# Side-chain substitutions in a nanobody directed at an IS110 family transposase

The surface covered by this nanobody combines a proline-containing loop near the target's N terminus with two helical segments and the loops that follow them. It is largely nonpolar, with aspartates and exposed backbone groups available for hydrogen bonding. The target is an IS110 family transposase from Enemella evansiae, and the sequence shown may be a single domain of it.

Target sequence: MMTTNHATPQDPTPVVAGVDTHQRTHHAVVLTETGVLLADREFPVSRAGYAALVDWVVGHGPITAIGVESTGSYGAGLTVHLLSAGIEVLEVSGQEKTTR

Starting nanobody (VHH): QVQLVESGGGSVQAGGSLRLSCAASGSTSSIYIVGWFRQAPGKEREGVAALYTSSGTAYYANSVKGRFTVSLDNAKNTVYLQMNSLKPEDTALYYCAAKNRILYPILRPEYYDYWGQGTQVTVSA

This is the structural model for those sequences.
Amino acid sequence: MMTTNHATPQDPTPVVAGVDTHQRTHHAVVLTETGVLLADREFPVSRAGYAALVDWVVGHGPITAIGVESTGSYGAGLTVHLLSAGIEVLEVSGQEKTTR
Amino acid sequence: QVQLVESGGGSVQAGGSLRLSCAASGSTSSIYIVGWFRQAPGKEREGVAALYTSSGTAYYANSVKGRFTVSLDNAKNTVYLQMNSLKPEDTALYYCAAKNRILYPILRPEYYDYWGQGTQVTVSA
Repeated sequence: MMTTNHATPQDPTPVVAGVDTHQRTHHAVVLTETGVLLADREFPVSRAGYAALVDWVVGHGPITAIGVESTGSYGAGLTVHLLSAGIEVLEVSGQEKTTR
Repeated sequence: QVQLVESGGGSVQAGGSLRLSCAASGSTSSIYIVGWFRQAPGKEREGVAALYTSSGTAYYANSVKGRFTVSLDNAKNTVYLQMNSLKPEDTALYYCAAKNRILYPILRPEYYDYWGQGTQVTVSA
């Protein structure tokens, strides 16, 4: 099946996000399905920061998945938050993209 | 379990307005997305609008963008669909539905877990 920059007939255009995790902040980017950067922003590492990150991503479009690129264990809190909200999380450890 | 009850349907002339309500009760803390759907005679149920309950961010089908607005009153556990500039093509049975996961697709009925009974909207020329 050919992938295109084409949303379903009824659905608004979705987004994906990628998060680079650090000790005190997480840096998030929002992309279209075709990889066009829409925005980026930093969030504090906290439950309020995780919620603000999700709200910010949703403001750009409905979420298909969030990739969490972990440096050590810094992404664990964010991952737990995202999974509890029913969001598909893609763990990224360098070259792998297939963890749920 | 979540219970959804729609209200506010009725008959109106083209160009008019109606506001639908979707009152939620039960285990509502697990609901992340509320959607509005409609089904016209002889057609399949289609997504109209959806709302992310945490932020109030809303998404719309292209056919209603600019005319319909969805909003949330957290204190009343009620989602509203304000329908302006109504057209005969908007005539349908309108449903609210709720989803306990933040997953795409957002306007596809098969991905929603809880459904109301529907409220009829009729728009005459």

All structures and outcomes here are computed, and none has been tested experimentally. Numbering is sequential along each chain and follows no antibody scheme. Each step modifies the parent sequence, meaning the best design up to that point, and is compared with it.

## 1. Y52V

The CDR2 substitution Y52V greatly reduces predicted binding. In the parent sequence, the tyrosine rests against V54 and V58 on a target helix, whereas the variant cannot be placed reliably on the target. Valine remains hydrophobic, but its short, branched side chain probably cannot span the distance covered by the aromatic ring.

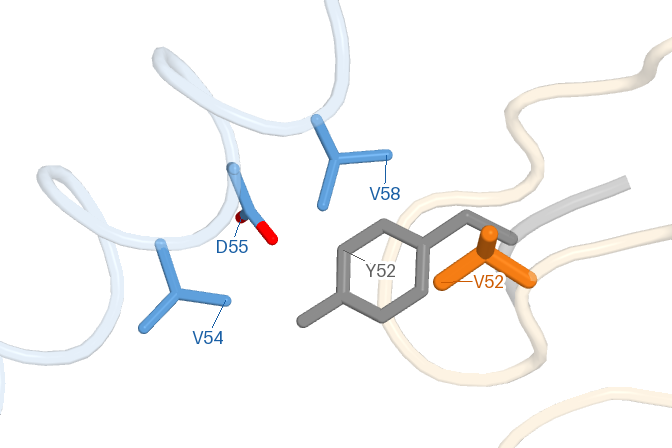
Y52V beside target V54, D55 and V58, with the old side chain in gray, the new one in orange and target residues in blue. Dashes in these pictures mark polar contacts in a single prediction; some don't hold up in repeat predictions, and the text doesn't count them.

## 2. P105R

With P105R in CDR3, predicted affinity decreases sharply. The proline only grazes target D11, yet the arginine variant has no dependable binding mode. So little direct contact does not explain the loss. Proline restricts the backbone and may hold CDR3 in a shape that the flexible arginine does not maintain.

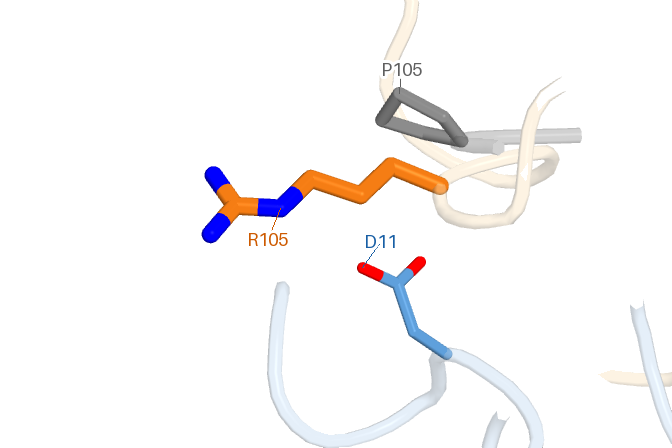
P105R shown with target D11.

## 3. L103Y

L103Y, also in CDR3, is far inferior by the score. The leucine makes only marginal contact with target I63, G86 and E88, and no convincing complex emerges with tyrosine. The larger, rigid ring may fit poorly where the loop meets the target.

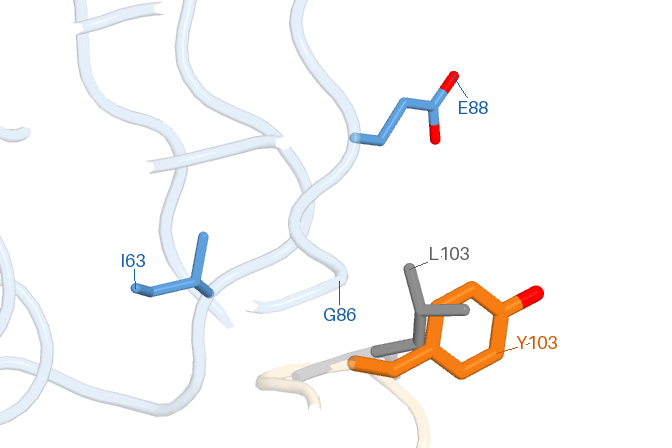
L103Y near target I63, G86 and E88.

## 4. I102K

The CDR3 substitution I102K is predicted to impair binding severely. The isoleucine lies against target A85 and I87, and its backbone forms a hydrogen bond with that of A85. With lysine, the position of the nanobody becomes uncertain. A likely cause is the cost of bringing a charged group into a nonpolar patch.

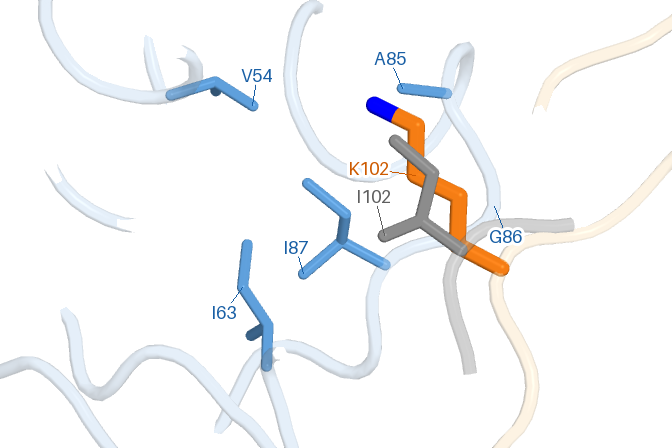
I102K, overlaid on the parent's pose, among target V54, I63, A85, G86 and I87.

## 5. S55M

S55M in CDR2 is expected to reduce affinity. The serine sits against target D55, while the methionine variant yields no reliable placement. A long, nonpolar side chain plausibly suits the space beside this carboxylate less well than a small hydroxyl group does.

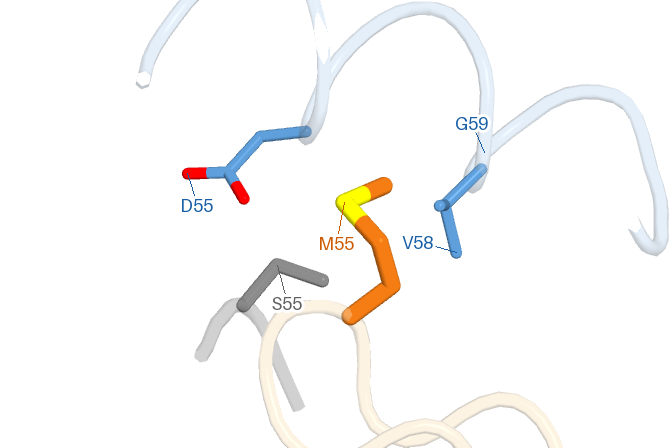
S55M next to target D55, V58 and G59.

## 6. Y32F and L107F

When Y32F in CDR1 is combined with L107F in CDR3, predicted binding is improved, and this variant becomes the parent sequence. F32 still contacts target A85 but loses the tyrosine's hydrogen bond to the backbone of target S84. F107 preserves the leucine's contacts with target D11 and P12, including the hydrogen bond from its own backbone to D11, and also reaches Q10.

Elsewhere, binder Y52 gains a hydrogen bond to target D55, framework A61 meets target Q10, and binder Y104 meets target A7. The broad ring at position 107 may cover the N-terminal loop more fully, but this step alone cannot assign the gain to either substitution.

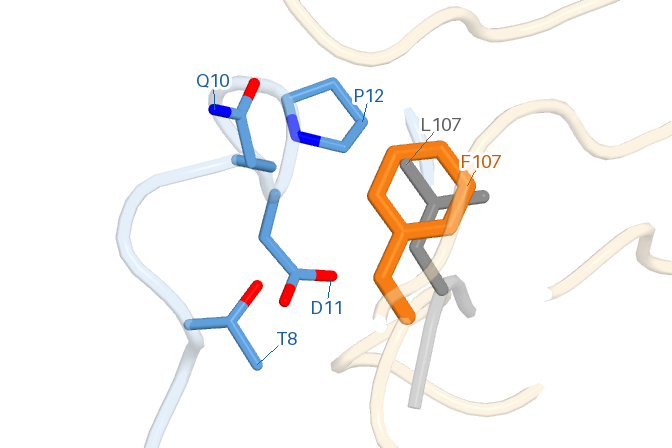
L107F alongside target T8, Q10, D11 and P12.

## 7. Y59V and F107N

Together, Y59V in CDR2 and F107N in CDR3 cause a large decrease in predicted affinity. In the parent sequence, Y59 contacts target P12, G61 and P62 and hydrogen bonds to the backbone of V58, while F107 covers target Q10, D11 and P12. The variant has no well-defined binding mode. Removing both rings probably strips much of the nonpolar cover from target P12, although their separate contributions are unresolved.

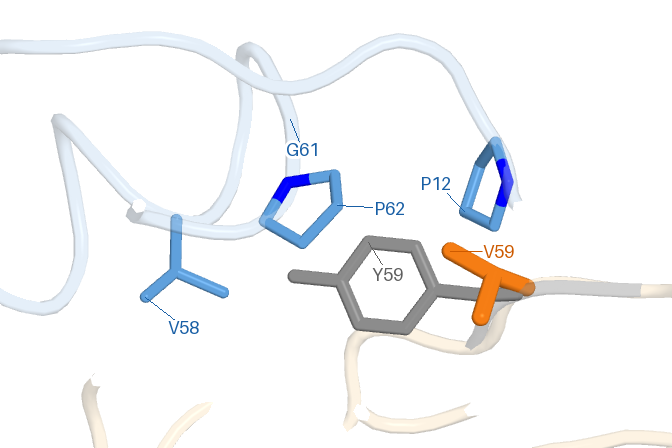
Y59V, superimposed on the parent's pose, with target P12, V58, G61 and P62.

## 8. Y111S

The CDR3 variant Y111S is inferior by the score. The tyrosine forms a hydrogen bond to target N5, whereas serine keeps no persistent contact with the target. Binder R108 also loses its contact with target T8. Serine retains a hydroxyl but presumably holds it too close to the backbone to reach the target.

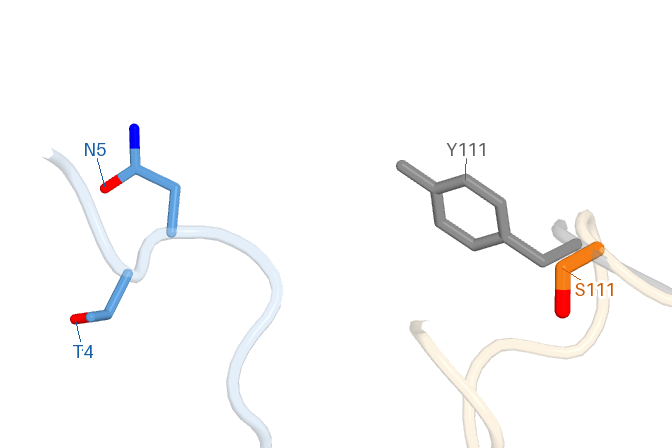
Y111S near target T4 and N5.

## 9. R101A

R101A in CDR3 leaves predicted binding essentially unchanged, and the parent sequence is retained. Alanine contacts target G86, as arginine does. This suggests that the contact involves atoms in or near the backbone, with little contribution from the charged tip.

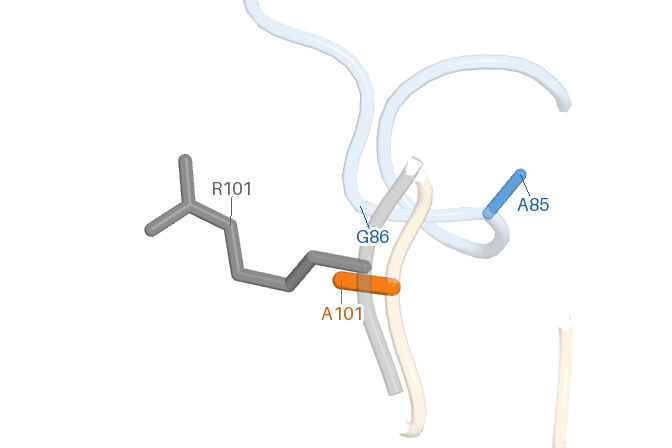
R101A beside target A85 and G86.

## 10. L103Y

Applied to the parent sequence carrying F32 and F107, L103Y is predicted to impair binding strongly. Both leucine and tyrosine merely brush target I63 and G86, and the losses appear elsewhere. Binder Y52 loses its hydrogen bond to target D55, binder I102 its backbone hydrogen bond with target A85, and binder R108 its contact with target T8. The ring may therefore shift how the nanobody sits across the whole site.

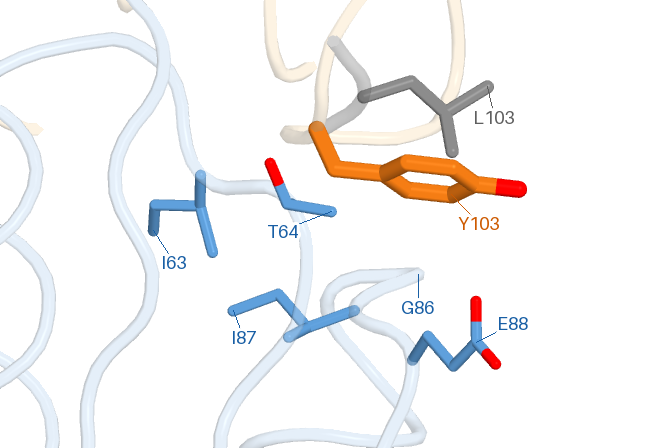
L103Y with target I63, T64, G86, I87 and E88.

## 11. I102L

Predicted affinity increases with I102L, which is carried forward. Leucine keeps the hydrogen bond between its backbone and that of target A85, along with the contact to I87, but no longer nestles against A85 itself. The contacts alone do not account for the gain. Moving the branch point one carbon outward may let the side chain fit this nonpolar patch with less strain.

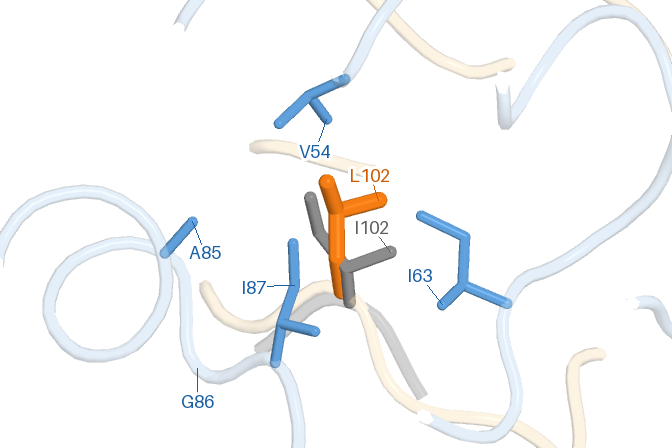
I102L among target V54, I63, A85, G86 and I87.

## 12. L103Y

In the parent sequence containing L102, L103Y greatly reduces predicted binding. Tyrosine adds a faint contact with target T64 to the leucine's equally faint ones with I63 and G86. Meanwhile, binder Y52 loses both its hydrogen bond and its close contact with target D55, and binder Y104 loses a hydrogen bond to the backbone of target P12. The recurring loss in CDR2 supports the idea that added bulk here disturbs other parts of the interface.

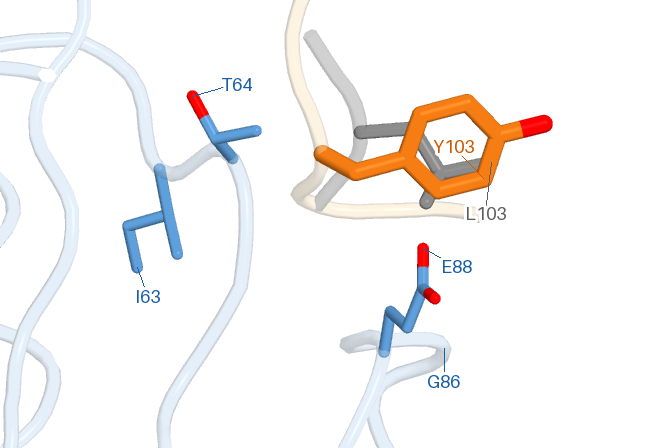
L103Y next to target I63, T64, G86 and E88.

## 13. P105R

Introduced into the current parent sequence, P105R is far inferior by the score. As in step 2, the proline has only a glancing contact with target D11, and the arginine variant cannot be positioned with confidence. Any attraction to the nearby aspartate appears insufficient to offset the loss of proline's backbone constraint.

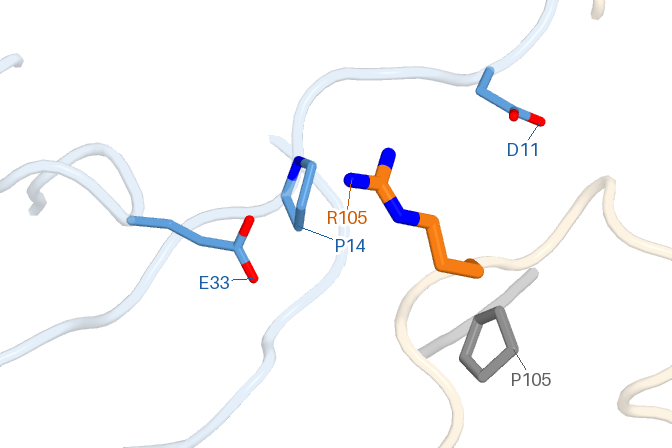
P105R shown with target D11, P14 and E33.

## 14. F32Y

F32Y, which restores the starting CDR1 residue, is expected to enhance affinity and is adopted into the parent sequence. Either ring lies against target A85, and the original hydrogen bond to target S84 does not reappear, so the contacts leave the improvement unexplained. The result suggests that L107F supplies the gain in step 6, although the intervening change at position 102 makes the comparison indirect.

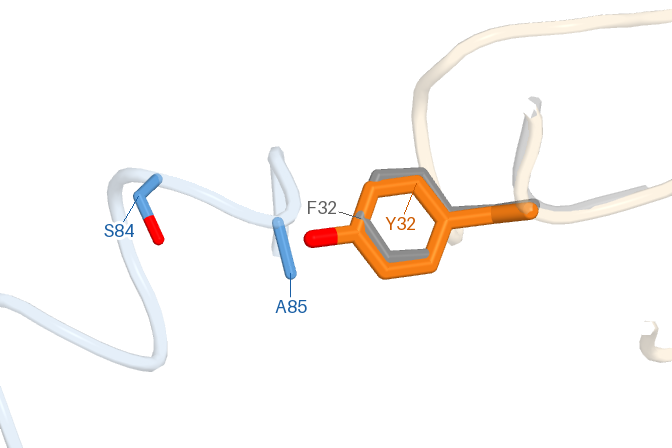
F32Y beside target S84 and A85.

## 15. L103A

With L103A, predicted affinity decreases steeply. The leucine's light contacts with target I63 and G86 give way to no lasting contact. Binder Y104 also loses contact with target A7 and D11, and the backbone of framework N62 loses its hydrogen bond to target Q10. Since smaller and larger side chains both fare poorly, leucine may act as a spacer whose size and shape support the CDR3 conformation.

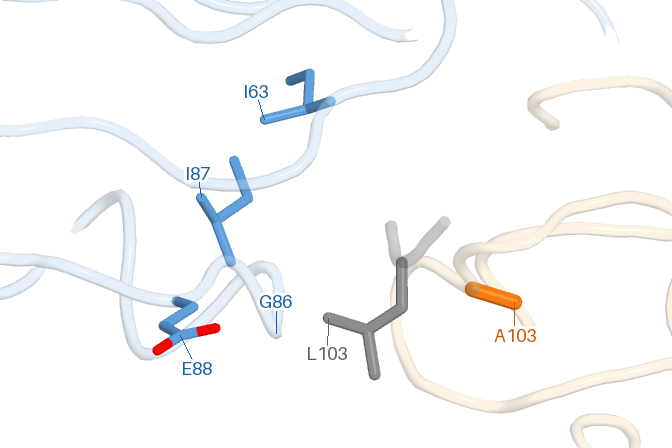
L103A near target I63, G86, I87 and E88.

## 16. S55N and F107H

The combination of S55N and F107H is predicted to impair binding severely. In the parent sequence, S55 adjoins target D55, and F107 lies over target Q10, D11 and P12 with its backbone hydrogen bonded to D11. No trustworthy complex is obtained for the variant. Histidine offers a smaller, more polar ring, and asparagine may crowd the aspartate, but either substitution or both could be responsible.

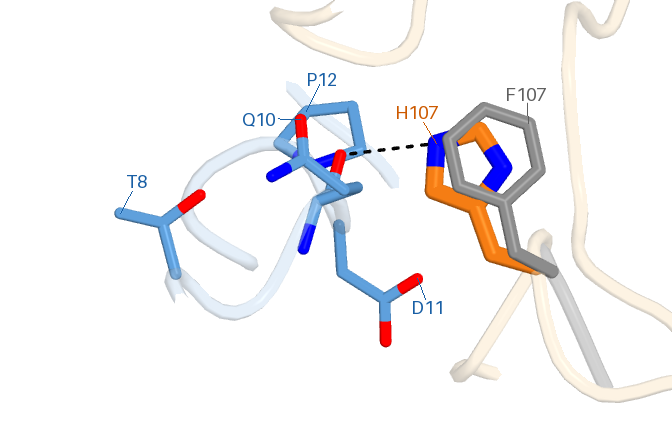
F107H alongside target T8, Q10, D11 and P12.

## Final design and predicted preferences of the target

The best design comes from step 14 and differs from the start by I102L and L107F. It is far superior to the starting nanobody by the score, and its interface is predicted with moderate confidence.

Final sequence: QVQLVESGGGSVQAGGSLRLSCAASGSTSSIYIVGWFRQAPGKEREGVAALYTSSGTAYYANSVKGRFTVSLDNAKNTVYLQMNSLKPEDTALYYCAAKNRLLYPIFRPEYYDYWGQGTQVTVSA

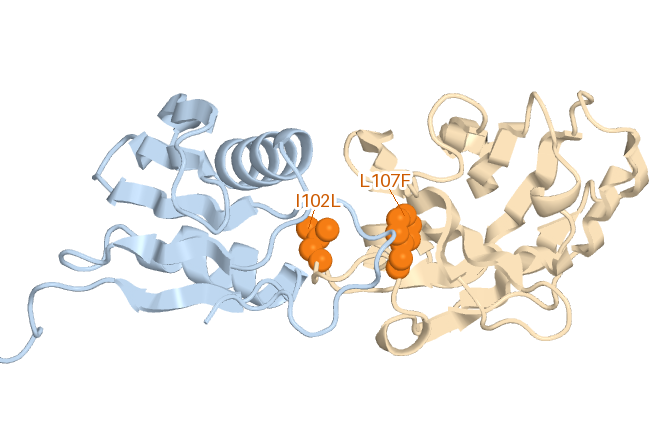
The final complex, with the target in pale blue, the nanobody in pale orange and the side chains that differ from the start as orange spheres.

Along the target's N-terminal loop, the predictions favor broad, largely nonpolar side chains supported by backbone hydrogen bonds. Binder Y59, Y104, I106 and F107 gather around target D11, P12 and the neighboring P62, and the backbones of I106 and F107 bond to D11. Phenylalanine appears preferable at 107, although positions 59 and 107 are changed only in paired substitutions, and 104 and 106 are never varied. Tyrosine is favored over serine at binder position 111.

On the target helix bearing D55 and V58, the favored arrangement is an aromatic Y52 with a small, polar S55, accompanied by a hydrogen bond from binder S54 to D55. Near target A85 and I87, the predictions prefer an aliphatic residue at binder position 102, leucine over isoleucine, and tyrosine over phenylalanine at 32. Binder position 101 tolerates alanine.

The predictions also favor retaining binder L103 and P105, which probably shape CDR3 and matter more than their direct contacts suggest. They argue against positive charge at 102 or 105, a much larger or smaller residue at 103, added bulk at 55, and replacement of the interface aromatics with small or more polar side chains.